# A nanobody against muscle fatty acid-binding protein

The starting design is a 116-residue nanobody (VHH) directed at muscle fatty acid-binding protein from Pancrustacea. Every structure and outcome here is a model's prediction, and none is a laboratory measurement.

Target sequence: MSSEILTGLLGKRYKLQSSEKFDEYMKALGVGMVTRKMGSTVSPVVELTEKDGLYTLKTTSPFKNTEIKFKLGEEFDEETVDGRKVKSVCTLDGNKLVQVQKGEKDTTIEREFSPTEMKAIMKVDDIVCTRVYKVQE

Starting nanobody: EVQLVESGGGLVQAGGSLRLFCAASGFTISNYYMAWLRQAPGKRREWVALINTEGIAAYADSVKDRFTISRDNAKNTVSLQMNSLKPEDTAIYFCARVKDDKIDLWGQGTQVTVSS

The two are predicted to dock like this:
Amino acid sequence: MSSEILTGLLGKRYKLQSSEKFDEYMKALGVGMVTRKMGSTVSPVVELTEKDGLYTLKTTSPFKNTEIKFKLGEEFDEETVDGRKVKSVCTLDGNKLVQVQKGEKDTTIEREFSPTEMKAIMKVDDIVCTRVYKVQE
Amino acid sequence: EVQLVESGGGLVQAGGSLRLFCAASGFTISNYYMAWLRQAPGKRREWVALINTEGIAAYADSVKDRFTISRDNAKNTVSLQMNSLKPEDTAIYFCARVKDDKIDLWGQGTQVTVSS
Repeated sequence: MSSEILTGLLGKRYKLQSSEKFDEYMKALGVGMVTRKMGSTVSPVVELTEKDGLYTLKTTSPFKNTEIKFKLGEEFDEETVDGRKVKSVCTLDGNKLVQVQKGEKDTTIEREFSPTEMKAIMKVDDIVCTRVYKVQE
Repeated sequence: EVQLVESGGGLVQAGGSLRLFCAASGFTISNYYMAWLRQAPGKRREWVALINTEGIAAYADSVKDRFTISRDNAKNTVSLQMNSLKPEDTAIYFCARVKDDKIDLWGQGTQVTVSS
């Protein structure tokens, strides 16, 4: 049921339109000033696809491209765009992809997909960063 | 000796354009991110523009769509094209080298004054 809702949204491309507290989020994670400035300036495009239970989440920007591949509920190793090496688990709650990253500091990233937008809520410490992406087409 | 020398500053009327140049000596810029910063009287030095080794640029919101940073690795120079200048752009402009996610080398600066 919940995976069927998300299935209709796979392959859509979502481009960043607004961002709140992203600099604070990155700073709390120890991201250096130059990387924070570069990261705050670009508007990445996010795409989620799935084949045979393997999800691929691509993030594309002029600054850097990243791609993570995962099965729901299974821990995987991830190197973040800023170079942290973390252990991650992704789960689905309806149309919301929930990612927990375990590292020196733990983070959560909740991505709620809809036909028109994807809203990312990113948490570290007491910081709540909100990034809203709109569908491209 | 390792240094950055800015040039091209001056007095310009609001709405005008100016191009700044930064010449590097004692090292080659090809392996470094390069930046422009500025400091207005009584203000903290603030970031203006950044360019990575591949020519991808980032800008402060206050100058976005008006300023363009460029690099010429063959001539070992960085430039800043400043269009649609405002009195708020009045500042000393500094060229900077980035190493290990920090600025480790500054120029002496060049004065830009925008009159109303």

Numbering runs sequentially along each chain and follows no antibody scheme. The nanobody sits on a target helix running from Met33 to Thr41, and on nearby loops. Its Tyr33 (CDR1) and Val98 (CDR3) rest on target Val34, while framework Trp47 meets target Lys37. In CDR2, Leu50 covers target Val34 and Met38, Asn52 touches Met38, Ile56 reaches Pro62, and Ala58 lies against Met38 and Thr41.

Binder Asp101, in CDR3, packs against target Gly32 and Val34. It hydrogen-bonds to the backbone from Gly32 through Thr35, and to the Thr35 side chain.

Edits always refer to the binder. Each variant is built on and compared with the baseline, the best design so far, which is initially the starting design.

## CDR3 and CDR2 along the helix

Variant 1 combines p.Tyr33Met, p.Ala58Tyr, p.Asp101Met and p.Ile103Val, and scores below the baseline. The model cannot place it reliably, so its contacts are unknown. Methionine cannot reproduce the hydrogen bonding of Asp101, but the edits also alter side chains facing target Val34, Met38 and Thr41, so none can be singled out.

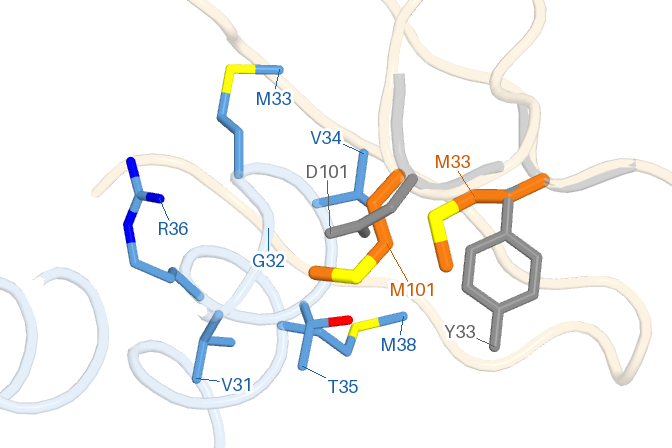
The edits p.Asp101Met and p.Tyr33Met are overlaid on the baseline pose near target Gly32 to Thr35, with old side chains gray, new ones orange and target residues blue. Here and below, any dashes link polar atoms that lie close in one sampled model; the text counts only contacts that most of the models share.

Variant 2, p.Lys102Arg, scores about level with the baseline, which stays in place. The lysine only grazes target Val34, and the arginine makes no consistent contact. Exchanging positive side chains at the rim seems to matter little.

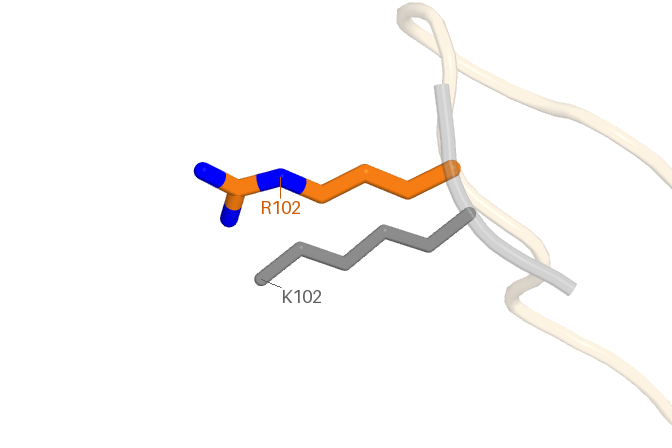
The edit p.Lys102Arg is shown with no target residue near enough to draw.

Variant 3 carries p.Asn52Phe, p.Ile56Val and p.Asp101His, and is predicted to bind more weakly. No dependable pose emerges. A ring replaces the asparagine beside target Met38, the side chain at Pro62 shortens, and the acid at binder position 101 disappears. Any of these could contribute.

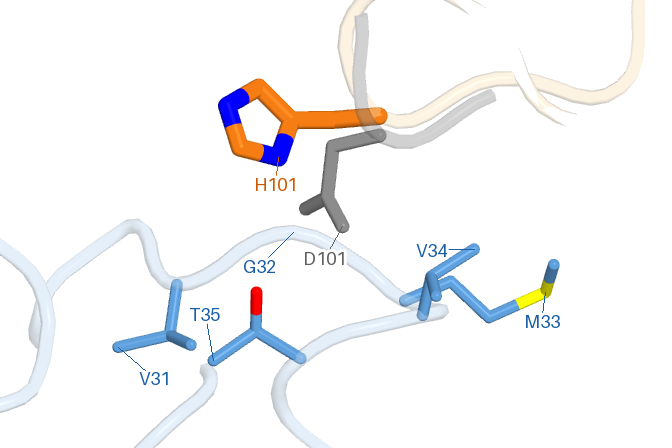
The edit p.Asp101His is overlaid on the baseline pose beside target Val31 to Thr35.

In variant 4, p.Asn52Ile, p.Ala58Trp, p.Asp101Trp and p.Lys102Met together are expected to hurt. Its placement is also uncertain. Large rings replace both the alanine against target Met38 and Thr41 and the hydrogen-bonding aspartate, so crowding and lost polar contacts are both plausible.

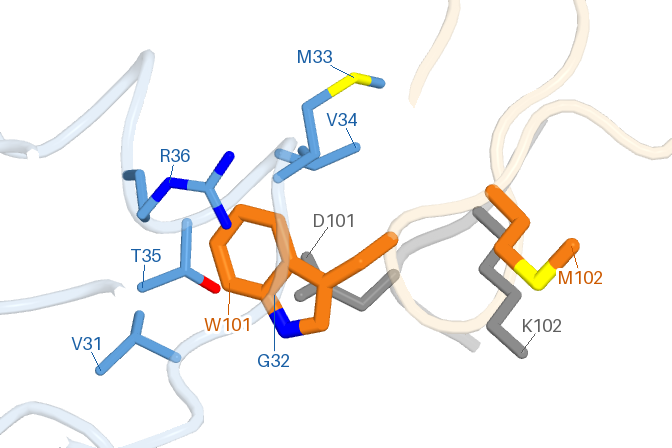
The edits p.Asp101Trp and p.Lys102Met are overlaid on the baseline pose near target Val31 to Arg36.

Variant 5 makes p.Asp101Trp alone and scores below the baseline. This edit is enough to leave the pose unresolved. The first turn of a helix exposes backbone NH groups and carries a partial positive charge. A carboxylate complements both, whereas an indole ring cannot accept the same hydrogen bonds.

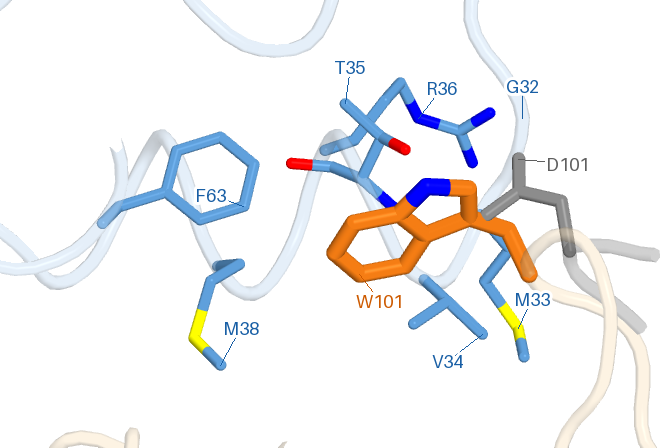
The edit p.Asp101Trp is overlaid on the baseline pose near target Gly32 to Arg36, Met38 and Phe63.

With p.Ala58Tyr, variant 6 is predicted to bind more weakly. The model again settles on no clear pose, although Asp101 is intact. Alanine already touches target Met38 and Thr41, so there is probably too little room for tyrosine.

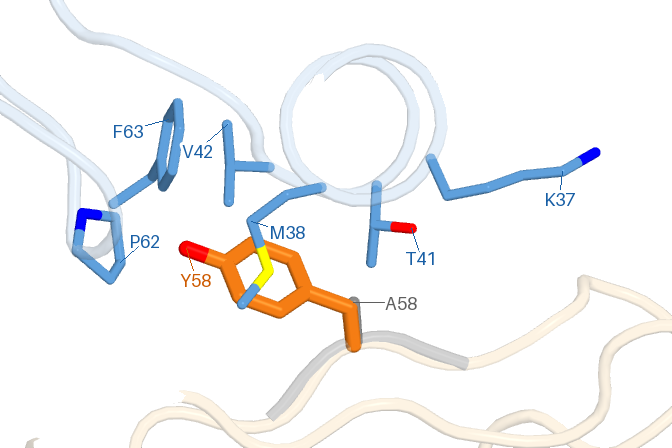
The edit p.Ala58Tyr is overlaid on the baseline pose among target Lys37, Met38, Thr41 and Pro62.

Variant 7, p.Ala57Gly, is expected to make little difference and is not retained. The alanine's marginal contact with target Met38 disappears, as does the packing of binder Tyr33 on target Val34. Neither loss appears costly here.

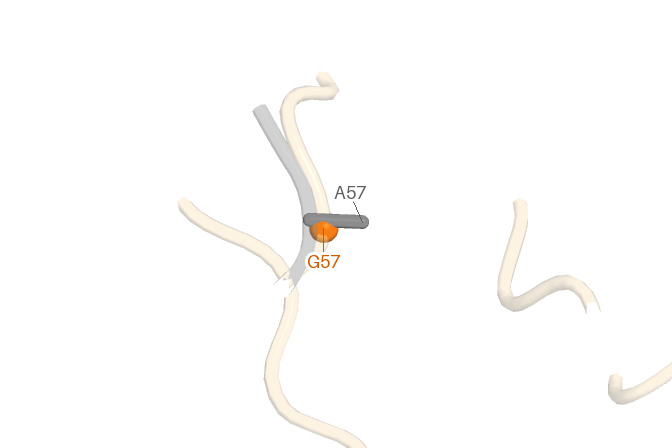
The edit p.Ala57Gly is shown with the old binder overlaid on the new pose and no target residue close enough to draw.

For variant 8, p.Asp101Ser, the prediction is weaker binding. It too lacks a trustworthy pose. Serine is small and polar, so bulk alone cannot explain the results at this position. Its short, neutral hydroxyl probably cannot replace a carboxylate's network at target Gly32 to Thr35.

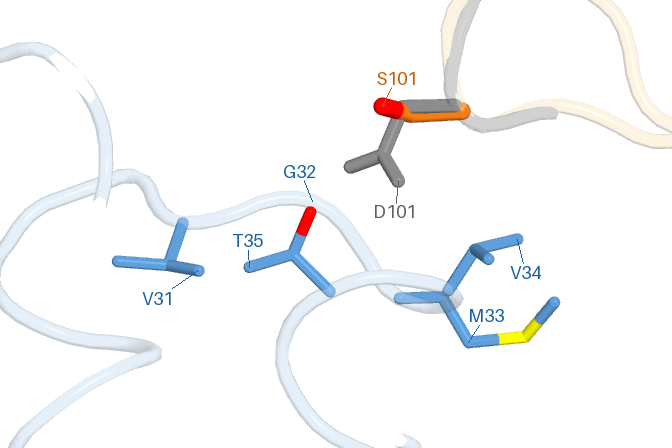
The edit p.Asp101Ser is overlaid on the baseline pose beside target Val31 to Thr35.

## Around target Val34

Variant 9, p.Val98Thr, scores above the baseline and replaces it. Threonine has valine's branched shape and still packs on target Val34, while binder Asp101 gains packing against target Thr35. The hydroxyl may help CDR3 settle, although it makes no identified hydrogen bond to the target.

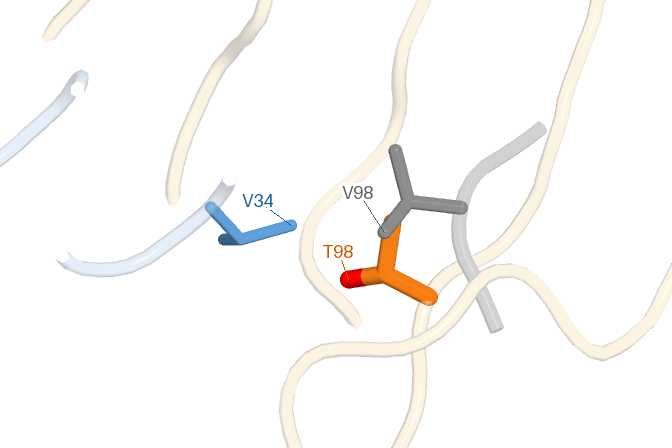
The edit p.Val98Thr is shown beside target Val34.

Variant 10 adds p.Asp101Glu, is predicted to bind more tightly, and becomes the baseline. Glutamate keeps the hydrogen bonds to the target backbone at Met33, Val34 and Thr35, and to the Thr35 side chain. It still packs on Gly32 and Val34, though no longer on Thr35. Elsewhere, the backbone of binder Ala57 gains a hydrogen bond to target Thr41. The extra methylene may preserve the cap on the helix while letting CDR2 seat more comfortably.

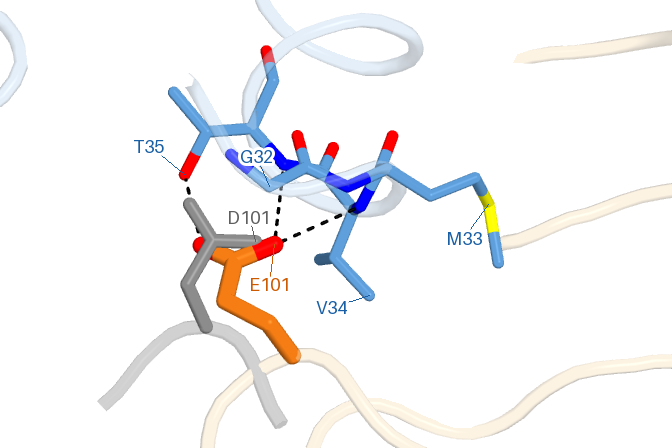
The edit p.Asp101Glu is shown against target Gly32, Met33, Val34 and Thr35.

Variant 11 brings together p.Tyr33Leu, p.Leu50Val, p.Asn52Gln and p.Glu101Asp, and scores far below the baseline. No reliable pose is found. Aspartate supports a pose in earlier designs, so its return seems unlikely to explain everything. The other edits reshape the surface over target Val34 and Met38, but their individual effects are unknown.

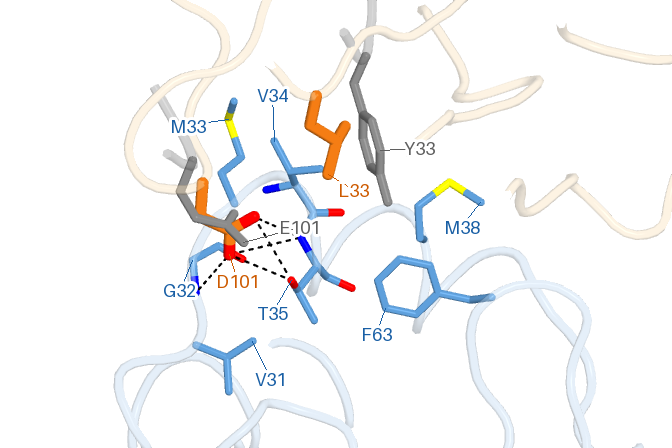
The edits p.Glu101Asp and p.Tyr33Leu are shown near target Val31 to Thr35, Met38 and Phe63.

## The CDR loops and the edges of the site

Variant 12, p.Ile103Pro, is expected to hurt, leaving variant 10 as the baseline. Neither residue holds a contact with the target, yet binder Ala57 loses its hydrogen bond to target Thr41 and Ala58 loses its packing there. Proline restricts the backbone, so it may reshape CDR3 and shift the nanobody.

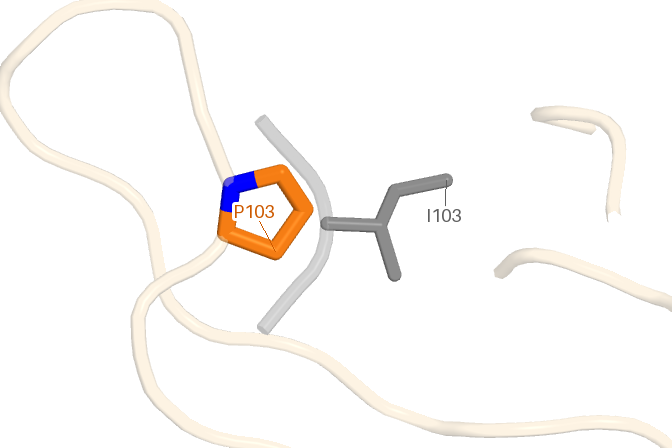
The edit p.Ile103Pro is shown with no target residue within drawing range.

Variant 13 combines p.Ile29Phe, p.Tyr33Ile, p.Asn52Ser and p.Ile56Val, and scores above the baseline. All four edits carry forward. Binder Ile33 keeps the contact with target Val34, and Val56 keeps those with Met38 and Pro62. Ser52 touches target Phe63, whereas the asparagine touches Met38, and binder Leu50 gains contact with target Lys37. Position 29 stays off the interface. Smaller side chains may fit this largely hydrophobic patch more closely, but the gain belongs to the combination.

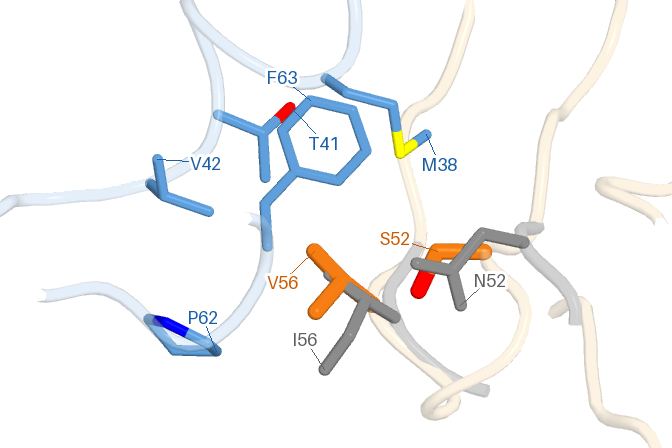
The edits p.Ile56Val and p.Asn52Ser are shown near target Met38, Thr41, Pro62 and Phe63.

With p.Thr98Gly, variant 14 is predicted to bind much more weakly, and the edit is discarded. Threonine packs on target Val34, while glycine makes no lasting contact. Removing the side chain probably leaves a gap and loosens CDR3, whereas both valine and threonine supply a branched surface here.

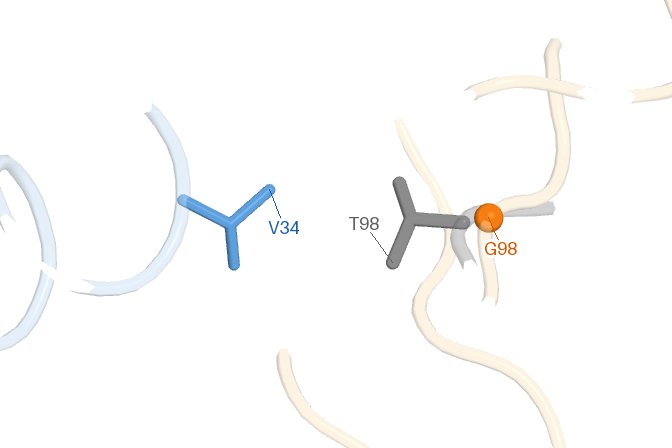
The edit p.Thr98Gly is shown beside target Val34.

Variant 15 carries p.Thr28Ser, p.Thr53Glu and p.Glu54Arg, which together are expected to help and are kept. Binder positions 28 and 53 have no regular target contact before or after, and Arg54 only brushes target Pro62, as the glutamate does. The contacts do not explain this gain.

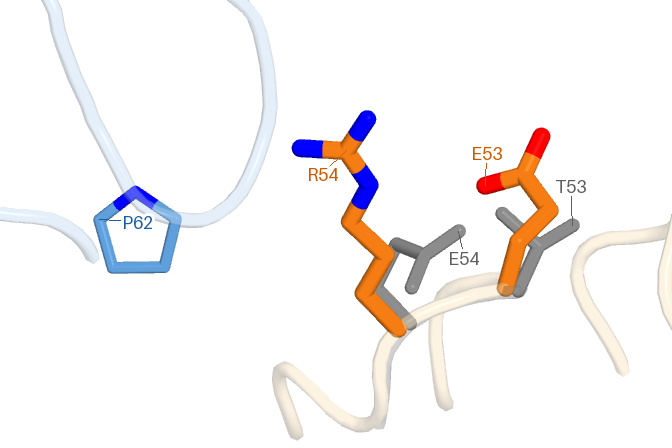
The edits p.Glu54Arg and p.Thr53Glu are shown near target Pro62.

## What this target wants from a binder

Variant 15 is the best design overall. It scores far above the start, although its predicted interface is only moderately confident.

Final nanobody: EVQLVESGGGLVQAGGSLRLFCAASGFSFSNYIMAWLRQAPGKRREWVALISERGVAAYADSVKDRFTISRDNAKNTVSLQMNSLKPEDTAIYFCARTKDEKIDLWGQGTQVTVSS

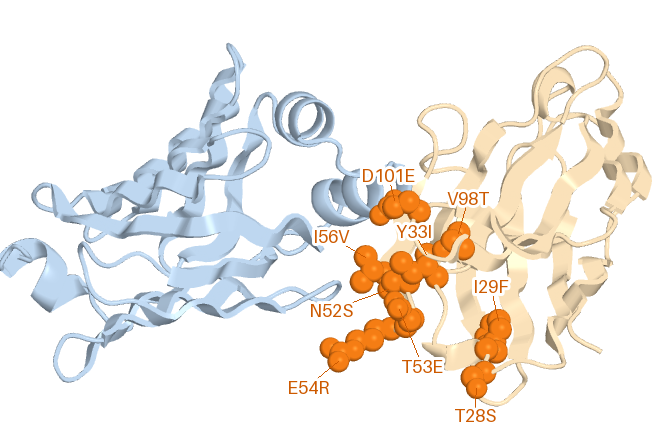
The whole final complex shows the target in pale blue and the binder in pale orange, with side chains that differ from the start as orange spheres.

The predictions favor an acid at binder position 101, hydrogen-bonded to the start of the target helix at Met33 to Thr35. Glutamate scores above aspartate. They also favor a compact, branched side chain at binder position 98 against target Val34, with threonine ahead of valine.

Around these positions, the favored surface is mostly nonpolar and modest in size. Binder Ile33 covers target Val34 and Phe63, Leu50 covers Val34 and Lys37, and Trp47 meets Met33 and Lys37. In this final pose, binder Ser52 and Val56 lie on target Met38, Val56 also reaches Pro62, and Ala58 touches Lys37. Support for Ile33, Ser52 and Val56 comes only from a combined variant, and Trp47 is never varied.

The predictions argue against neutral replacements at binder position 101, bulky rings at 58, glycine at 98, and proline at 103, even though that last position makes no steady contact with the target.